The target is a helix-turn-helix transcriptional regulator from Rhodococcus.

Target sequence: MAADNIRMTPAVQAVLTLLLRHPEKEIYGYRVMDALGYSSGKTYRILARLTGANWLVRHDPGVDSVSGKPRVTYSIAPAARTTIKAALADARERERRGSRFRAHGPRLPPSIE

Starting nanobody sequence: QLQLQESGPGLVKPSETLSLTCTVSGGSIRDYRYYWGWIRQPPGKGLEWIGHIDLLGLPEYNPSLENRVTISVDTSKNQFSLKLSSVTAADTAVYYCARASALAERGSGIDYRGQGTLVTVSS

Folding the sequences together gives this model.
């Protein structure tokens, strides 16, 4: 299902949040897995669902990789950026309404330069 | 209770590399919602942002320092680090490691920082 209706589970939010920080970069799936501490199965199931929804672009180096070990990468689909940001904001707003956590801490220093 | 603790030499000779480690306890560095970074305060001056890094290992640095700074993360040790090369007396400061929110909003603030460690650059 090429669904705009992606279930915004905590794991989906985590993957999208990491990738949105670098929206033009191609990120290896194993880096997402290592960064989040997820199993391979969980990681690649999420990446596949997001790719199927056209939220991510999957980059495969091709079928003539002799080693049989091409390193697949993923990037945020440019056309989906606004949709993804809105979905994350909505999911975070729902969590904020049901949570006591407040984002209060010292702010980063203003840009000095 | 989350705690960040700086460690490293307090005295560094000019032209050498300043090297600090931040150890995170009471929580995991493997938390996608945060950046991990370094700030410093030279004597009699305000705080200066040095840079930060996310869990993908992709850093952002203060442009005035970026040619000399490297920040890295070791999730297996729950640590992140700062290396600042080619130091001069102008790099004498109290150095703090810090956690800041990385959720998709600008203006994210530091919510925890270490106690700070003075690094003096002197012959």
């Amino acid at each position: 299902m090429a669904a705009d209706n992606i279930r915004m589970t905590p794991a989906v939010q985590a993957v999208l949040t990491l990738l949105l920080r670098h929206p033009e970069k191609e990120i290896y799936g194993y880096r997402v897995m290592d960064a989040l501490g997820y199993s391979s199965g969980k990681t690649y199931r999420i990446l596949a669902r997001l790719t199927g929804a056209n939220w991510l672009v999957r980059h495969d180096p091709g079928v003539d990789s002799v080693s049989g070990k091409p390193r697949v990468t993923y990037s945020i689909a440019p056309a989906a950026r606004t949709t993804i940001k809105a979905a994350l904001a909505d999911a975070r707003e729902r969590e904020r309404r049901g949570s006591r956590f407040r984002a209060h801490g010292p702010r980063l220093p203003p840009s000095i330069e | 209770q989350l705690q960040l603790q700086e460690s490293g030499p307090g005295l560094v000779k000019p032209s050498e590399t300043l090297s600090l480690t931040c150890t995170v306890s009471g929580g995991s560095i493997r938390d996608y919602r945060y950046y991990w970074g370094w700030i410093r305060q030279p004597p009699g001056k305000g705080l200066e942002w040095i840079g930060h890094i996310d869990l993908l290992g992709l850093p952002e640095y203060n442009p005035s320092l970026e040619n000399r700074v490297t920040i890295s993360v070791d999730t297996s040790k729950n640590q992140f680090s700062l290396k600042l090369s080619s130091v001069t007396a102008a790099d004498t400061a109290v150095y703090y490691c810090a956690r800041a929110s990385a959720l998709a909003e600008r203006g994210s603030g530091i919510d925890y920082r270490g106690q700070g460690t003075l690094v003096t650059v002197s012959s």

All structures and binding outcomes here come from computed models of the complex, not from measurements.

## Step 1: Y32N and S108V

The Y32N/S108V variant is predicted to bind far worse than the starting design and is dropped. In the binder's CDR1 loop, Y32 rests against target helix residues A14, T17, L18 and L36, while its backbone hydrogen-bonds to target R21. The variant has no reliable docked position. Asparagine is probably too small and polar for that largely hydrophobic patch, although S108V, at a CDR3 position without steady contacts, may contribute.

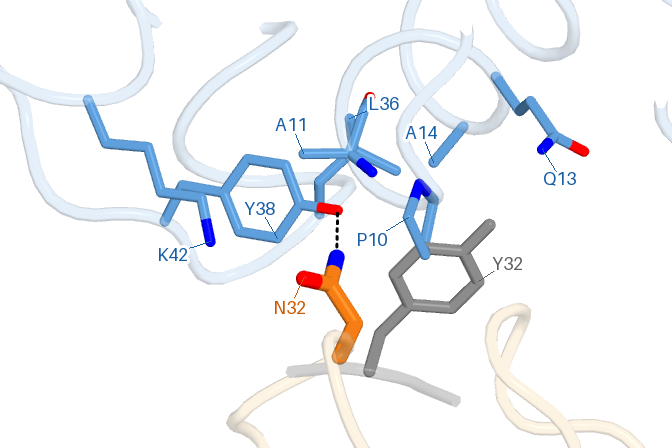
Y32N near target A14 and L36, with the old side chain gray, the new one orange and target residues blue. In every panel, a dashed line is a polar contact in that particular model; the text follows the consensus of the predictions, so the two can differ.

## Step 2: L55Q

The predicted effect of L55Q on binding is positive, making this the best design so far. In CDR2, glutamine keeps leucine's contact with target A35 and adds a hydrogen bond to target R21, which leucine's side chain cannot form. The binder shifts and its Y32 loses target L36, but the new bond plausibly outweighs that loss.

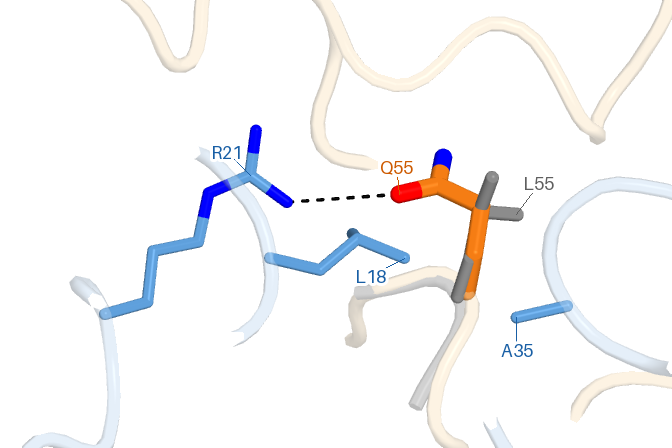
L55Q near target L18, R21 and A35, with the old binder laid onto the new pose.

## Step 3: D54Y and D111H

The D54Y/D111H variant is modelled to engage the target far less strongly than the best design so far. Binder D54, in CDR2, hydrogen-bonds to target H22, whereas D111 in CDR3 has no steady partner. No convincing complex forms after the change, and replacing a small acid with a bulky ring at 54 is the likelier cause.

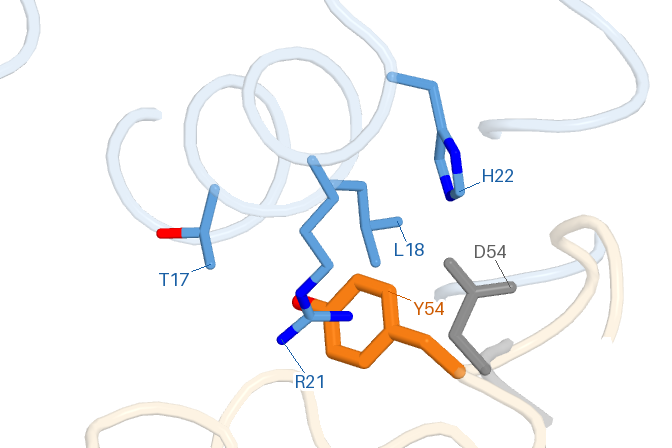
D54Y laid onto the earlier pose, near target R21 and H22.

## Step 4: R30K, Q55L and D111E

Under R30K, Q55L and D111E, predicted affinity goes down. Binder R30, in CDR1, hydrogen-bonds to the backbone of target D34 and lies along A35, L36 and G37; the shorter lysine only grazes A35. The pose shifts, and binder positions 55 and 32 both lose their hydrogen bonds to target R21. Position 111 still has no steady contact, so the other two replacements are the main suspects.

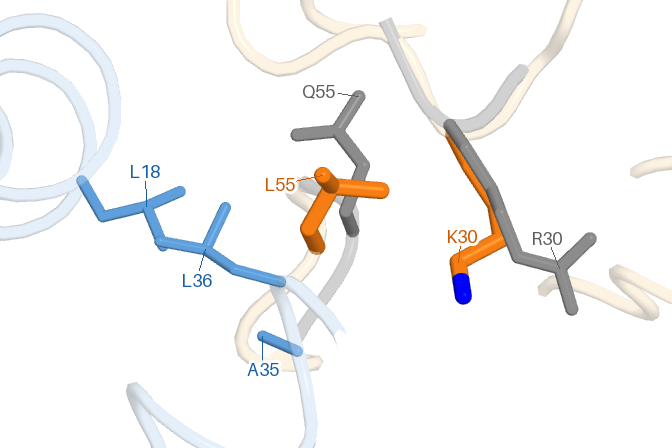
R30K and Q55L near target L18, A35 and L36, with the old binder laid onto the new pose.

## Step 5: D54H, Q55I and A102W

For D54H, Q55I and A102W, the affinity prediction points sharply down. The replacements remove side chains that hydrogen-bond to target H22 and R21, and put a large ring where CDR3's A102 only brushes R21. Lost bonds or crowding could each explain why the binder no longer docks reliably.

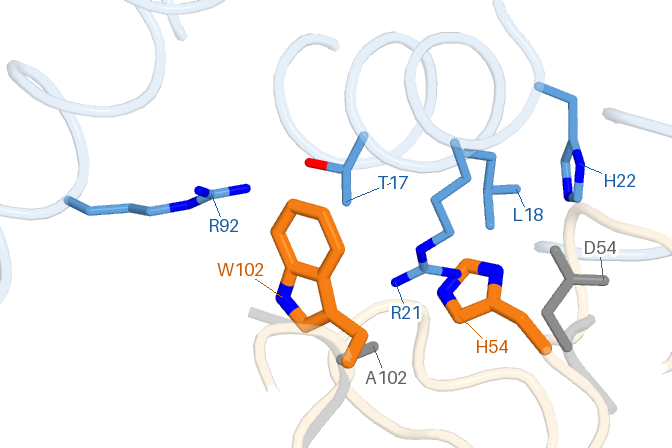
A102W and D54H laid onto the earlier pose, near target R21, H22 and R92.

## Step 6: L56F and Y112T

The L56F/Y112T variant is discarded, with far worse predicted binding. Binder L56, in CDR2, nestles among target L18, I27, R31 and V32, and its backbone hydrogen-bonds to R31. Phenylalanine is also hydrophobic but may be too large for this pocket, and the variant finds no dependable pose. Y112 in CDR3 has no steady contact to lose, though an indirect effect is possible.

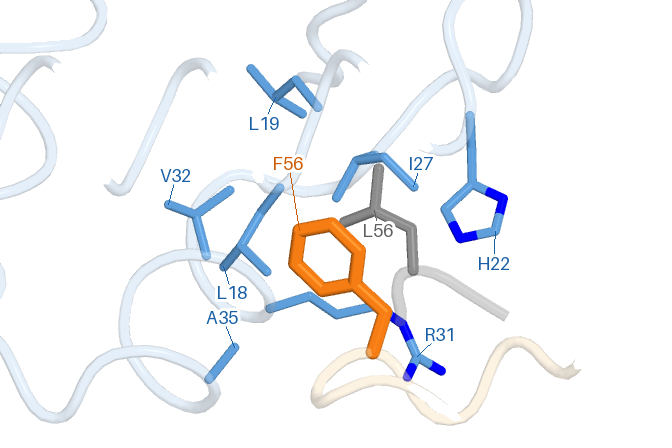
L56F near target L18, I27, R31 and V32.

## Step 7: Y35W and Y112H

The computed effect of Y35W with Y112H is negative. At CDR1 position 35, tryptophan leans on target R21 as tyrosine does, and binder position 112 remains without a partner. Binder D54 even gains a salt bridge to R21, and Q55 a contact with target L18, so the contacts do not explain the decline.

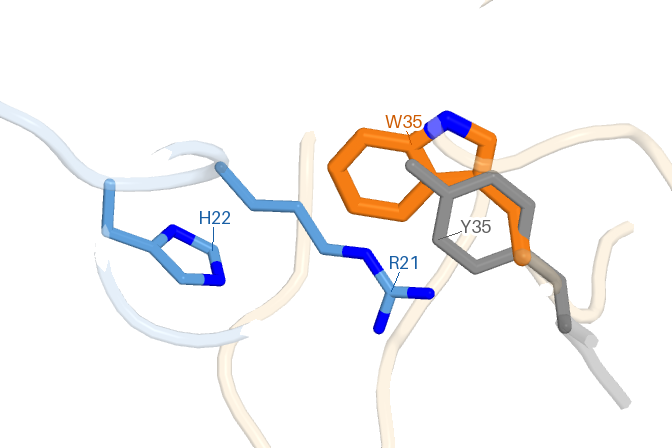
Y35W beside target R21 and H22.

## Step 8: R33D, L56Q and R99L

The R33D/L56Q/R99L variant is expected to engage the target far more weakly than the best design so far. It cannot be placed with confidence, perhaps because polar glutamine suits leucine's pocket poorly. The charge changes may also matter, although CDR1's R33 only skims target R21 and CDR3's R99 has no steady contact.

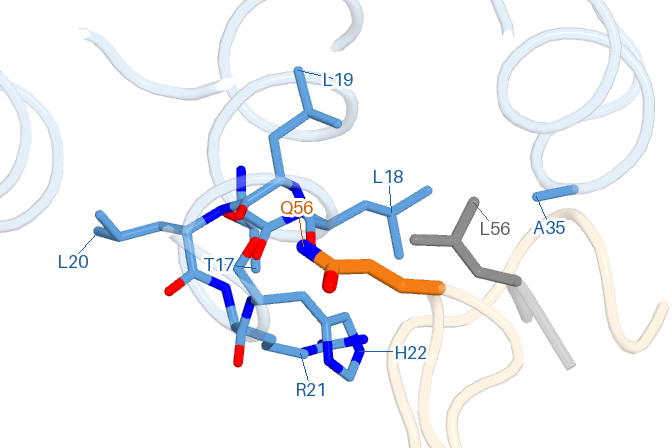
L56Q laid onto the earlier pose, near target L18, R21 and H22.

## Step 9: Y32V and R99W

Under Y32V and R99W, predicted affinity falls steeply, and no reliable complex emerges. Valine is hydrophobic but probably too short to cover target A14, T17 and L18 as tyrosine does. Together with step 1, this suggests that binder position 32 needs size, though neither step isolates it.

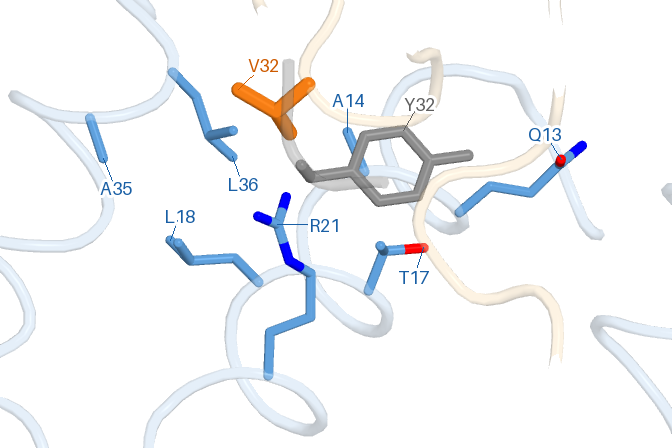
Y32V near target A14, T17 and L18.

## Step 10: R30V and L56F

For R30V with L56F, the affinity forecast is much lower, so the L55Q design remains the best so far. Valine cannot reproduce arginine's hydrogen bond to the backbone of target D34, and phenylalanine may again crowd the pocket. Either could account for the lack of a settled pose.

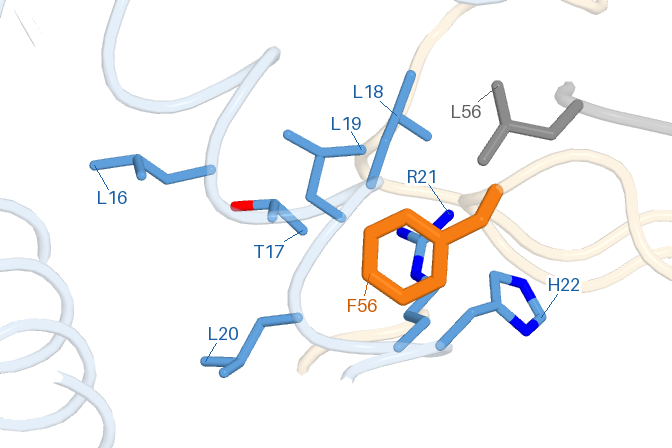
L56F laid onto the earlier pose, near target L18, R21 and H22.

## Step 11: Y35S and S101D

The Y35S/S101D variant is a keeper, predicted to bind better. Serine at 35 largely lets go of target R21, while the previously unengaged CDR3 position 101 forms a salt bridge with target R92. The binder shifts: its E60 and the backbone of A102 now bond to R21, D54 presses against target H22, and R30 loses its packing. The smaller serine may make room for this rearrangement, or the new charge pair may drive it.

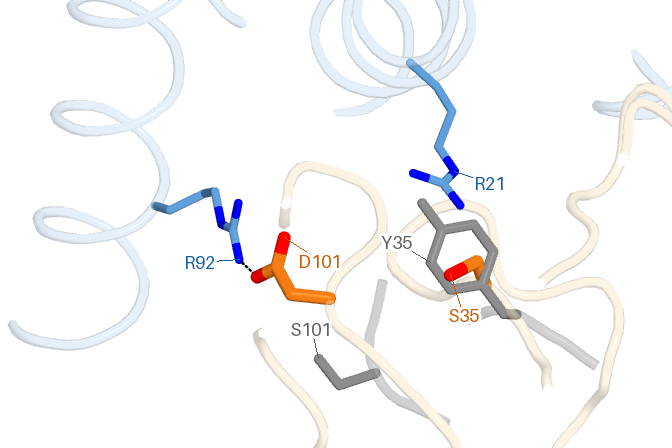
Y35S and S101D with target R21 and R92.

## Step 12: A102G, E105P and G107L

The modelled effect of A102G, E105P and G107L is positive, and all three CDR3 replacements carry forward. Position 102 keeps its backbone hydrogen bond to target R21, while 105 and 107 still lack steady contacts. Elsewhere, binder Y32 and Q55 regain hydrogen bonds to R21, L56 regains target V32, and E60 loses its salt bridge. Glycine and proline alter backbone flexibility, so a reshaped loop may seat the binder better.

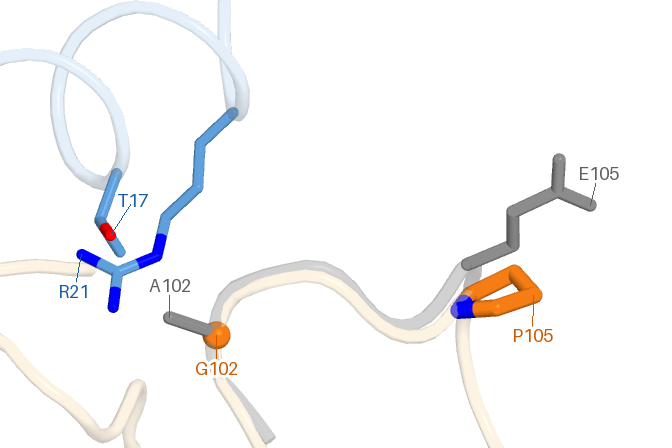
A102G and E105P with target T17 and R21.

## Step 13: G57D and R106D

The G57D/R106D variant is predicted to engage the target more strongly than the best design so far, and takes its place. CDR2 position 57 only grazes target R31 before and after, and CDR3 position 106 has no steady partner. The new contacts come from binder E60, which touches and hydrogen-bonds to target H22. Added negative charge may suit this arginine-rich site, but neither aspartate forms a salt bridge with it.

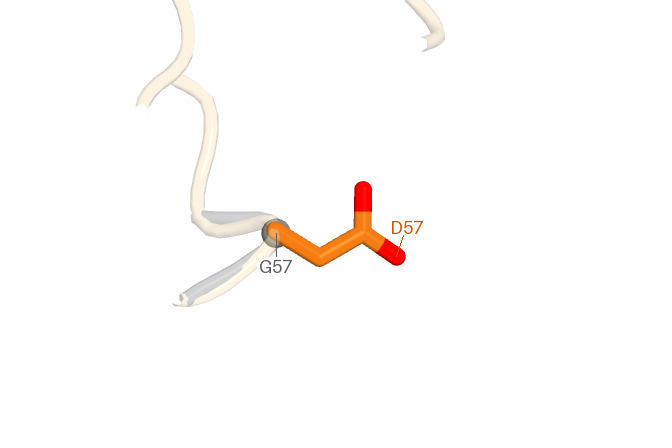
G57D, with no target residue close enough to be drawn.

## Step 14: L58F and L103V

Under L58F and L103V, expected affinity goes down. In CDR2, L58 touches target H22, and phenylalanine additionally reaches K25, I27 and R31. In CDR3, L103 lies against target L20 and K85, while the shorter valine keeps only L20. That loss may outweigh the gains, or the ring may fit awkwardly despite its extra contacts.

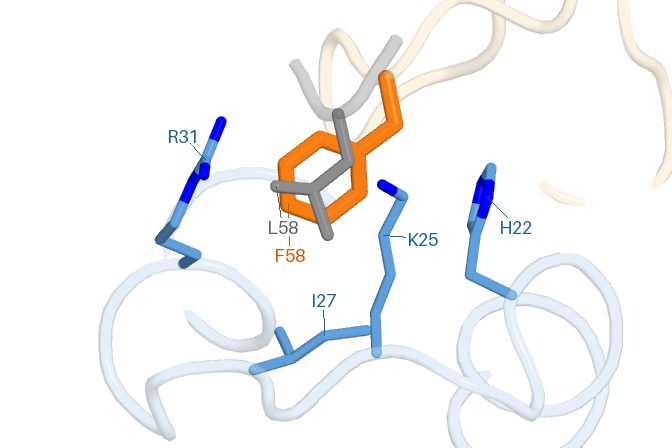
L58F near target H22, K25, I27 and R31.

## Step 15: D54Q and L56E

For D54Q with L56E, the affinity prediction drops a long way, and no trustworthy pose remains. Binder D54 hydrogen-bonds to target H22 and forms a salt bridge with R21, a charge pairing that neutral glutamine cannot keep. Glutamate at 56 would bury a charge in a mostly hydrophobic pocket. Both are plausible causes.

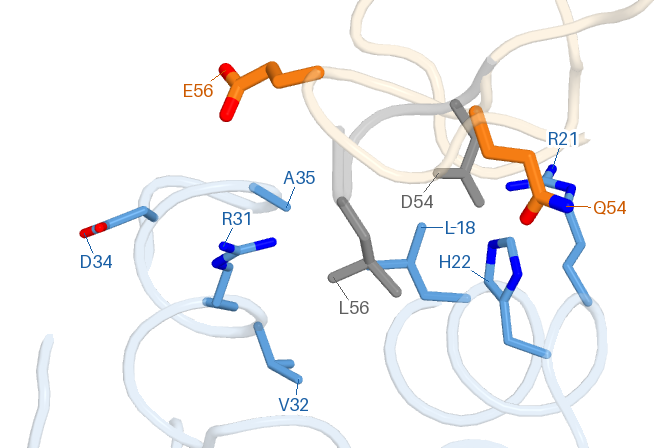
L56E and D54Q laid onto the earlier pose, near target L18, R21, H22 and V32.

## Step 16: R30Q, S35D and D57P

The R30Q/S35D/D57P variant is set aside, predicted to bind worse. Binder D35 gains a salt bridge to target R21, P57 a backbone hydrogen bond to target R31, and L103 further packing. However, Q30 loses arginine's hydrogen bonds to the backbone of target D34 and A35, and binder D54 loses its R21 salt bridge and its packing against H22. The two aspartates may compete for one arginine, and the gains apparently fail to cover the losses.

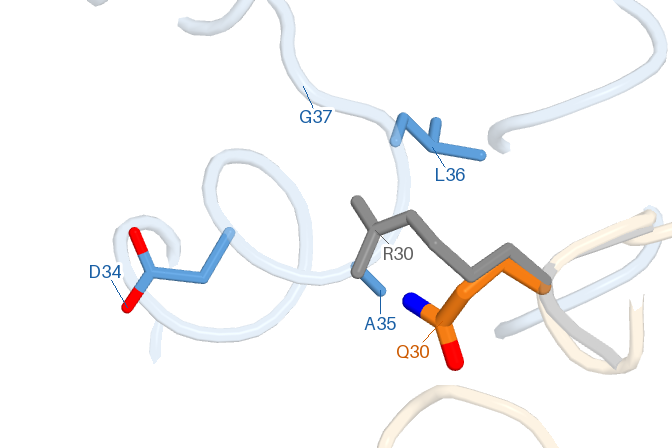
R30Q near target D34, A35, L36 and G37.

## The final design

The overall best is the design from step 13, carrying Y35S, L55Q, G57D, S101D, A102G, E105P, R106D and G107L. Its interface is modelled with confidence, and it is predicted to bind far better than the start.

Final sequence: QLQLQESGPGLVKPSETLSLTCTVSGGSIRDYRYSWGWIRQPPGKGLEWIGHIDQLDLPEYNPSLENRVTISVDTSKNQFSLKLSSVTAADTAVYYCARADGLAPDLSGIDYRGQGTLVTVSS

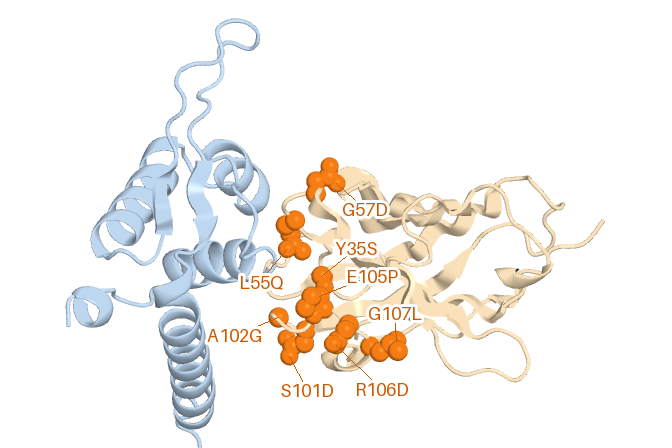
The final complex, with the target pale blue, the binder pale orange and side chains that differ from the start as orange spheres.

## What this target wants

The predictions favor hydrophobic anchors beside a polar network. The binder's anchors are a large aromatic, Y32, over target A14, T17, L18 and L36, and a leucine, L56, among target L18, I27, R31 and V32. Binder L58 and L103 add packing against target H22 and against L20 and K85, respectively.

The network centres on target R21 and H22. It favors a small acid at binder position 54, glutamine at 55 (the only replacement tested alone) and glutamate at 60, supported by backbone hydrogen bonds from binder Y32 and R33. Arginine at binder position 30 reaches the target's backbone at D34 and A35. Serine at 35, added aspartates and the altered CDR3 are favored only as parts of combinations.

The predictions argue against shrinking binder Y32, replacing R30 or D54, or making position 56 bulkier, polar or charged, though each warning rests on replacements made alongside others. Extra contacts alone do not ensure better predicted binding.